Biochemist: The target is a bacterial RapZ C-terminal domain-containing protein.

Target sequence: MSNTSSENNSPLCLRVFSFSYLSGMPHDDTEHGGGFVFDCRCLPNPGREERFFRKTGQDKEVVEFLEKCPKVEKFFQASLSLIQQAVSNYQEREFNHLMIAFGCTGGQHRSVYMAERVAKVLRNQEINVIVCHRECERWPK

Starting minibinder: DIDADDDDLSDEEFIAKHRPFLERIVREARDDEDNEAERTDFIEYANYNFFEDRPEAAEFFLALIRR

The predicted pose of the binder on its target:
Amino acid sequence: MSNTSSENNSPLCLRVFSFSYLSGMPHDDTEHGGGFVFDCRCLPNPGREERFFRKTGQDKEVVEFLEKCPKVEKFFQASLSLIQQAVSNYQEREFNHLMIAFGCTGGQHRSVYMAERVAKVLRNQEINVIVCHRECERWPK
Amino acid sequence: DIDADDDDLSDEEFIAKHRPFLERIVREARDDEDNEAERTDFIEYANYNFFEDRPEAAEFFLALIRR
Repeated sequence: MSNTSSENNSPLCLRVFSFSYLSGMPHDDTEHGGGFVFDCRCLPNPGREERFFRKTGQDKEVVEFLEKCPKVEKFFQASLSLIQQAVSNYQEREFNHLMIAFGCTGGQHRSVYMAERVAKVLRNQEINVIVCHRECERWPK
Repeated sequence: DIDADDDDLSDEEFIAKHRPFLERIVREARDDEDNEAERTDFIEYANYNFFEDRPEAAEFFLALIRR
């Protein structure tokens, strides 16, 4: 039994997407698949507010709105707990890819916020994470 | 300070409340020379998000935009 290996040497790279249900879910073409799709439409929608229409889940104003919502915080913590279980399993199995997707109606606010926040936490844990905001070319300027 | 009363509005009341804003957004997007094709996609996606859970209102307003 070798004790020389570290889980920090894992080849795992998480791909974290935000997307619009108007465009549909991202597709995972990797060899082993797996992962999660989280439907963020159950959360309060900043996109109904005129002041956020041209903002995204990357903008401070939208982030502050969502961070004040207890429902959003509970959803984030539950999502993160599930994601961390899968990360640990894939690291032990030396898998290369894990796809996490957050969806909402516009792919602009809720899903973007969740993807960014999950990525930040996991990167602070030294996990390799690539974030793809699938609708970013449709966002307002 | 969330406006929970918006969720209680009828489609007609919601459109009336936000019509000047939505019409202004359309005019501003039409004037944006950088992204003519993306302007159309943006309005459609943002419109459906703004009218989330109000599909008839979304289609009505989008039909006005497409004319």

Structural biologist: Every structure and outcome here is a computed prediction, with nothing measured in a lab.

Biochemist: Take F21W/E28K/E38R/N49V. Binder Phe21 rests against target Glu50 and Phe53, while binder Glu28 and Glu38 lie near target Arg54 and Glu137, respectively. Binder Asn49 hydrogen-bonds to target Asn45 and Arg110. How do you rate this variant?

Structural biologist: Very harmful, most likely, so the starting design remains our template, the best so far. No reliable complex emerges. Valine cannot make asparagine's side-chain hydrogen bonds, but any of the four mutations could be responsible.

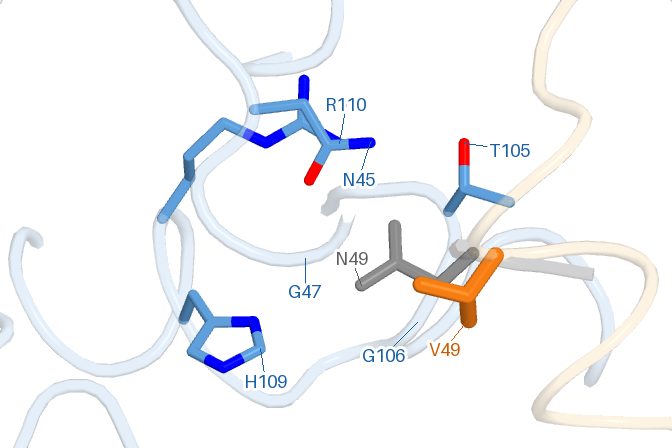
N49V near target Asn45 and Arg110, with the old side chain gray, the new one orange and target residues blue. These views use one predicted model apiece and draw its polar contacts as dashes; some don't hold up in repeat predictions, and the text doesn't count them.

Biochemist: Binder Asp7 pairs with target Arg48, binder Phe42 touches target Phe53 and Pro140, and binder Glu52 pairs with target Arg110. Does D7H/F42R/N49D/E52Q gain binding?

Structural biologist: No, it is predicted to lose binding. Binder Asp49 gains a salt bridge to target Arg110, but those from positions 7 and 52 disappear. Binder Arg42 trades hydrophobic contacts for a place beside target Lys141, where repulsion may add to the cost.

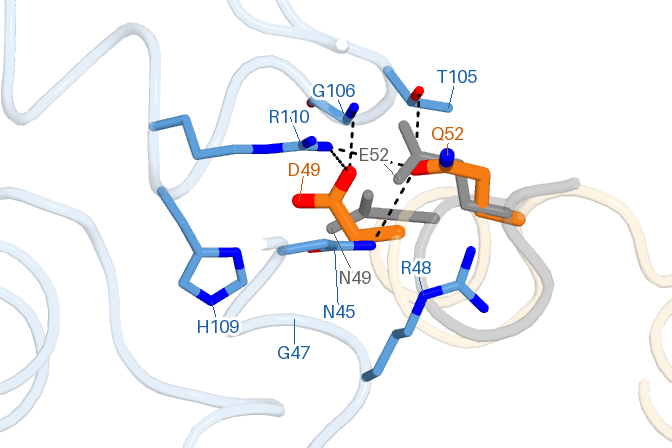
N49D/E52Q with target Asn45, Thr105, His109 and Arg110.

Biochemist: F21Y/E38D/F42Y/A46P includes binder Ala46, which meets target Phe53 from helix 3. Is it likely to be harmful?

Structural biologist: Yes, severely, by prediction, and the binder finds no dependable placement. Proline may disrupt that helix, though its effect isn't isolated.

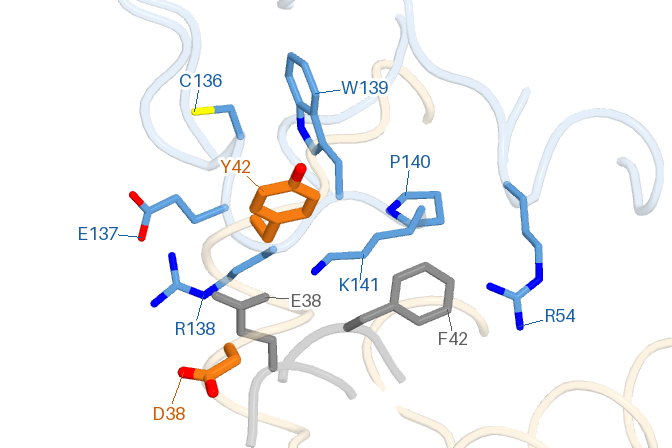
F42Y/E38D laid onto the template's pose, near target Glu137, Arg138 and Pro140.

Biochemist: D7R/E28A/N35Y/F42M also alters binder Asn35, a loop residue grazing target Lys141. Does it retain less affinity than the template?

Structural biologist: Yes, far less is expected, with no clear binding mode. Binder Arg7 might repel target Arg48, which the aspartate attracts.

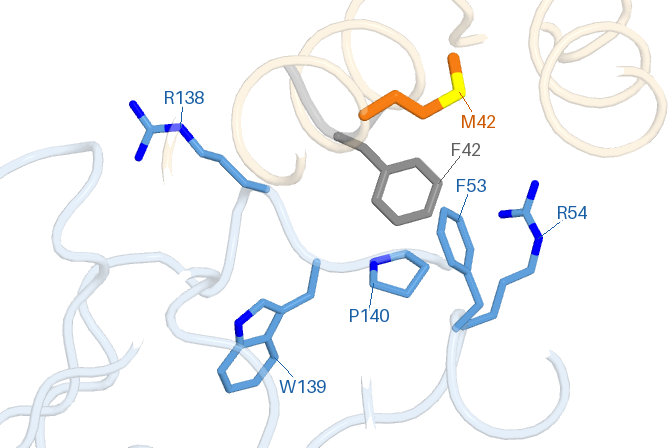
F42M overlaid on the template's pose, beside target Phe53 and Pro140.

Biochemist: What's the outcome of E28F/F42I, replacing a glancing contact with target Arg54 and the ring against target Phe53?

Structural biologist: A large predicted reduction, without a trustworthy complex. Isoleucine is shorter and branches near the backbone, so it may not cover the surface that the ring does.

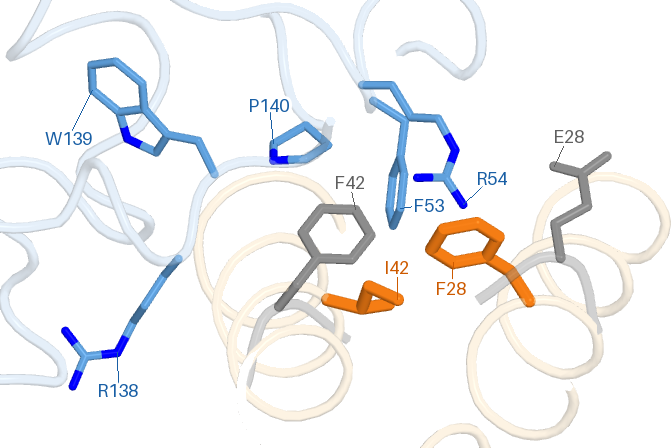
F42I/E28F placed on the template's pose, with target Phe53, Arg54 and Pro140.

Biochemist: Binder Ala29 brushes target Arg54. Binder Tyr45 lies against target Ser20, Leu22 and Arg138 and hydrogen-bonds to target Ser23. Rate F21W/A29V/F42W/Y45W.

Structural biologist: Strongly harmful in the prediction, which settles on no convincing arrangement. Three tryptophans together may crowd the interface, but that doesn't tell us about each alone.

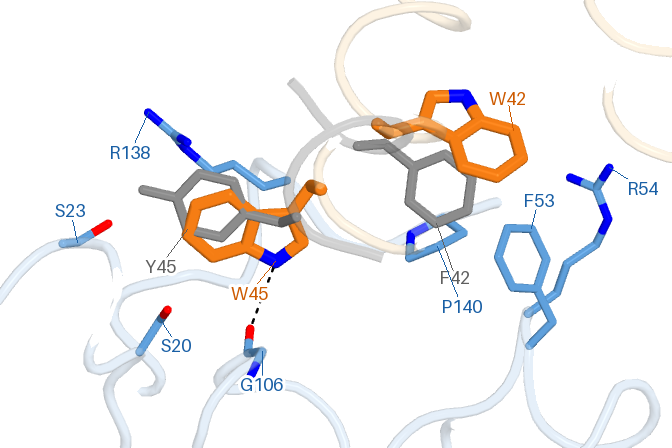
Y45W/F42W among target Ser23, Phe53, Arg138 and Pro140.

Biochemist: E38V/E52M removes an acid near target Glu137, along with binder Glu52, which bonds to target Asn45, Thr105 and Arg110. Is this a gain-of-binding variant?

Structural biologist: No, computed binding falls sharply, and the docking is uncertain. Losing the loop's salt bridge and hydrogen bonds probably outweighs any relief from repulsion.

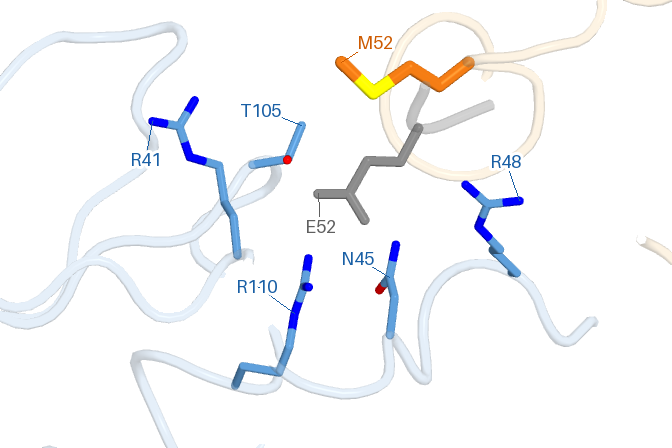
E52M with target Asn45, Thr105 and Arg110.

Biochemist: Binder His18, in helix 2, hydrogen-bonds to target Glu50. Is H18Y/N35Q likely to hurt?

Structural biologist: Yes, the modelled loss is large. Neither new residue keeps a steady contact, and binder Phe50 also parts from target Glu50, suggesting a looser hold around that acid.

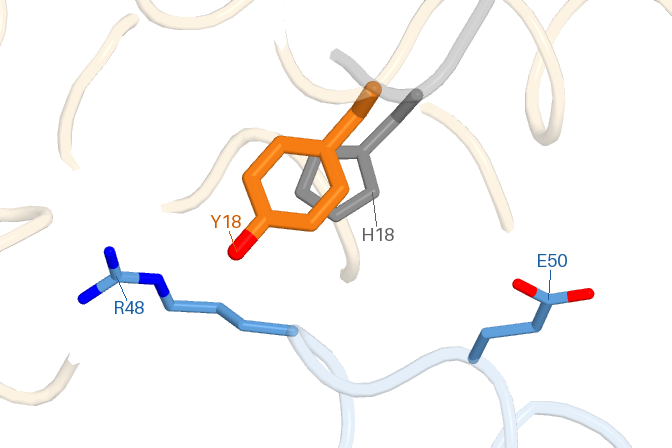
H18Y beside target Arg48 and Glu50.

Biochemist: F21A/L22N/F42L/N49Q changes binder Asn49 and three neighbors of target Phe53, of which binder Leu22 only skims it. Does it retain less affinity?

Structural biologist: Yes, much less is predicted, and the binder shifts. Its Ala21 and Asn22 make no lasting contact, its Leu42 keeps only target Pro140, and its Gln49 reaches target Gln108 but not Arg110. Uncovering target Phe53 plausibly contributes.

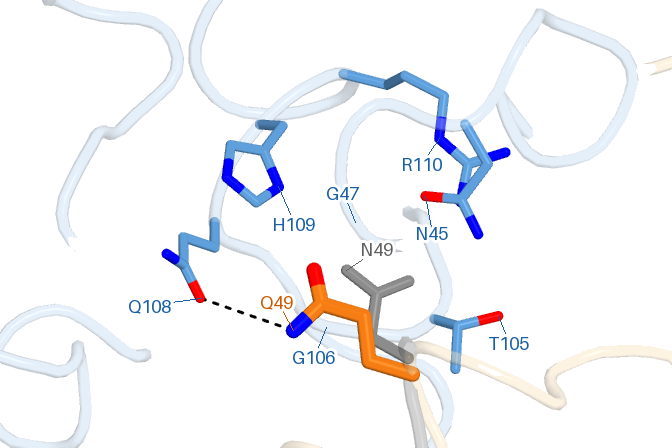
N49Q with target Asn45, Gly106, Gln108 and Arg110.

Biochemist: Binder Asp5, in helix 1, has no steady partner, while binder Phe42 spans target Phe53 and Pro140. What comes of D5S/F42W?

Structural biologist: A predicted improvement, and this becomes the template. Binder Trp42 keeps both contacts and adds target Arg54 and Arg138. Its broad ring suits flat aromatic and arginine surfaces, and binder Ser5 makes no stable contact, so tryptophan is the likelier cause. Its earlier poor showing may reflect the accompanying mutations.

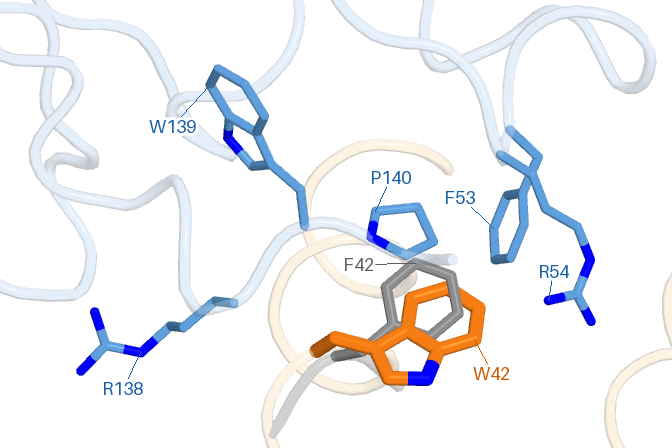
F42W among target Phe53, Arg54, Arg138 and Pro140.

Biochemist: Binder Glu28 now pairs with target Arg54. Binder Ile43 grazes target Phe53, and binder Phe50 nestles against target Arg48, Glu50 and Phe53. How would you rate E28L/I43L/Y45S/F50I?

Structural biologist: Very harmful, according to the prediction, with no credible complex. Removing two interface rings and a salt bridge probably strips away too much.

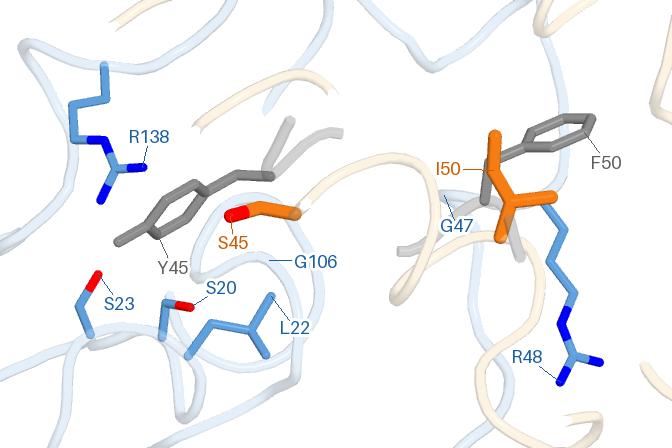
Y45S/F50I with target Leu22, Ser23, Arg48 and Arg138.

Biochemist: Binder Tyr48 leans on target Leu22, and binder Phe21 still meets target Glu50 and Phe53. Should F21W/Y48F count as a gain?

Structural biologist: No, it loses predicted binding. Both new rings keep their partners, but binder Trp42, Asn49 and Phe50 lose target Arg54, His109 and Phe53, respectively. Extra bulk at position 21 may unsettle its neighbors.

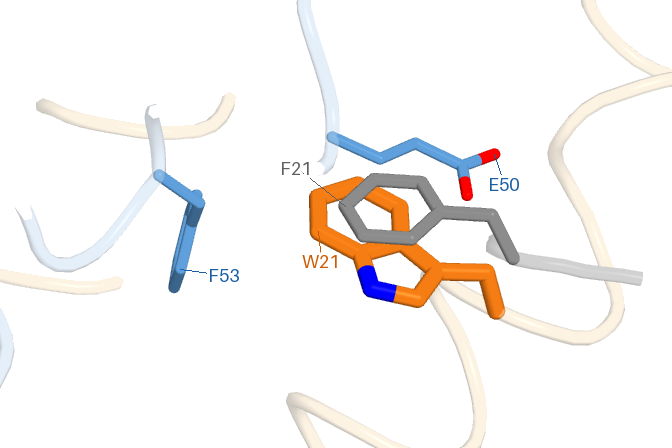
F21W beside target Glu50 and Phe53.

Biochemist: Binder Ile25 touches target Phe53, and binder Asn49 bonds to target Asn45, His109 and Arg110. Is I25Y/N49S likely to be harmful?

Structural biologist: Yes, weaker binding is expected. Binder Tyr25 adds target Arg54 and Pro140, but the pose moves and binder Trp42 loses target Phe53 and Arg54, so the rings may compete. Binder Ser49 keeps only the backbone hydrogen bond to target Asn45, perhaps being too short for the others.

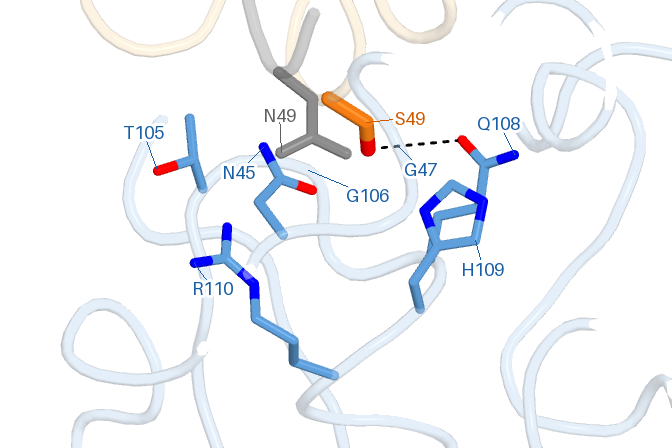
N49S with target Asn45, His109 and Arg110.

Biochemist: F21M/E33F/Y45R/A46V changes two contacts with target Phe53, the tyrosine bonded to target Ser23, and binder Glu33, a loop residue without a regular partner. Does it retain less affinity?

Structural biologist: No, it is predicted to hold more, and becomes the template. Binder Met21 and Val46 both touch target Phe53, while binder Phe33 stays unengaged. The binder shifts: its Arg24 and Asp32 form salt bridges with target Glu50 and Arg54, replacing links from its His18 and Glu28. That reseating may explain the gain, though no mutation is isolated. Binder Arg45 lies against target Arg138, a like-charge pairing that offers no obvious explanation.

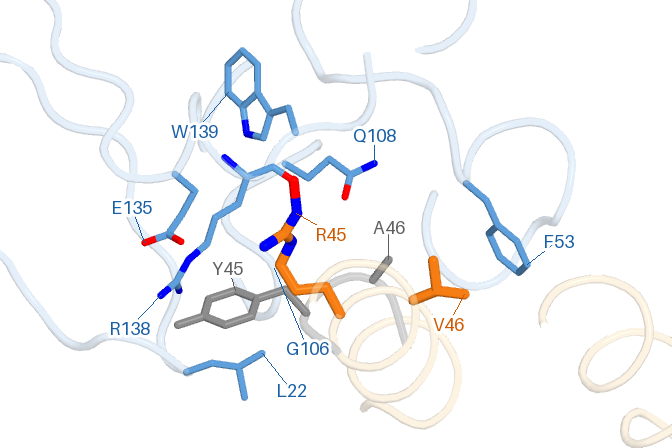
Y45R/A46V with target Leu22, Phe53 and Arg138.

Biochemist: Binder Arg24 and Ile25 now meet target Glu50, binder Val46 touches target Phe53, and binder Asn49 bonds to target Asn45 and Gly106. What's the outcome of R24M/I25R/V46A/N49Y?

Structural biologist: A steep computed reduction, leaving the placement unresolved. Likely costs include the lost salt bridge, thinner hydrophobic cover and a tyrosine too bulky for asparagine's site.

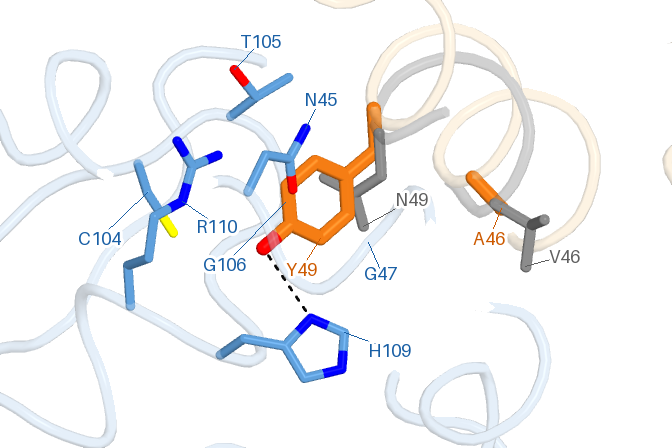
N49Y/V46A near target Asn45, Thr105 and Gly106.

Biochemist: Rate R24H/Y48D, which replaces the binder's partners for target Glu50 and Leu22.

Structural biologist: Very harmful, in the prediction. Binder His24 hardly reaches target Glu50, and binder Asp48 still touches target Leu22. A shorter, mostly neutral histidine is probably a poor partner for an acid, as is aspartate for a hydrophobic side chain.

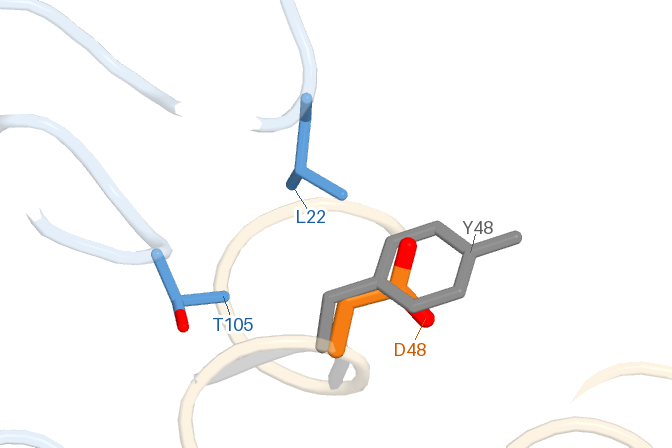
Y48D beside target Leu22 and Thr105.

Biochemist: Which design is best overall?

Structural biologist: The one carrying D5S/F21M/E33F/F42W/Y45R/A46V, predicted to bind far better than the start, with a confidently modelled interface.

Final sequence: DIDASDDDLSDEEFIAKHRPMLERIVREARDDFDNEAERTDWIERVNYNFFEDRPEAAEFFLALIRR

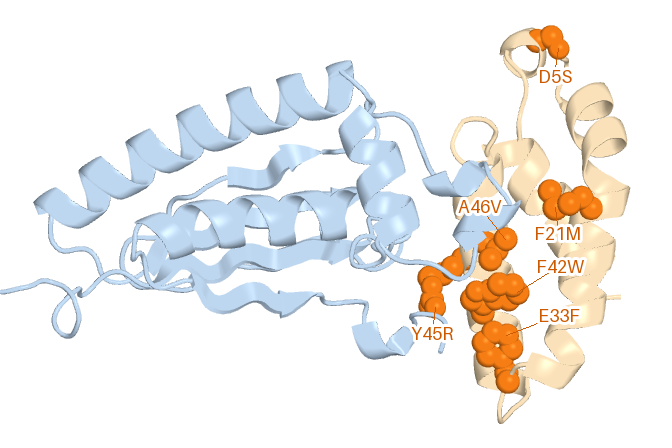
The final complex, with the target pale blue, the binder pale orange and side chains that differ from the start as orange spheres.

Biochemist: So what does this target want from a binder?

Structural biologist: The predictions favor a hydrophobic cluster around target Phe53, built from binder Met21, Leu22 and Ile25 on helix 2 and Trp42, Val46 and Phe50 on helix 3. A broad ring at binder position 42 also reaches target Arg54 and Pro140, while binder Tyr48 covers target Leu22.

Around that cluster, they favor complementary charges: binder Arg24 with target Glu50, and binder Asp32, Asp41, Glu52 and Asp53 with target Arg54, Arg138, Arg110 and Arg48, respectively. Binder Asn49 and Glu52 supply hydrogen bonds to the target loops around Asn45 and Thr105, and every variant replacing either fares worse.

They disfavor breaking those pairs, larger rings at binder position 21, nonaromatic residues at 42, proline in helix 3 and an acid at 48. Since every variant combines mutations, each single-position preference remains an inference.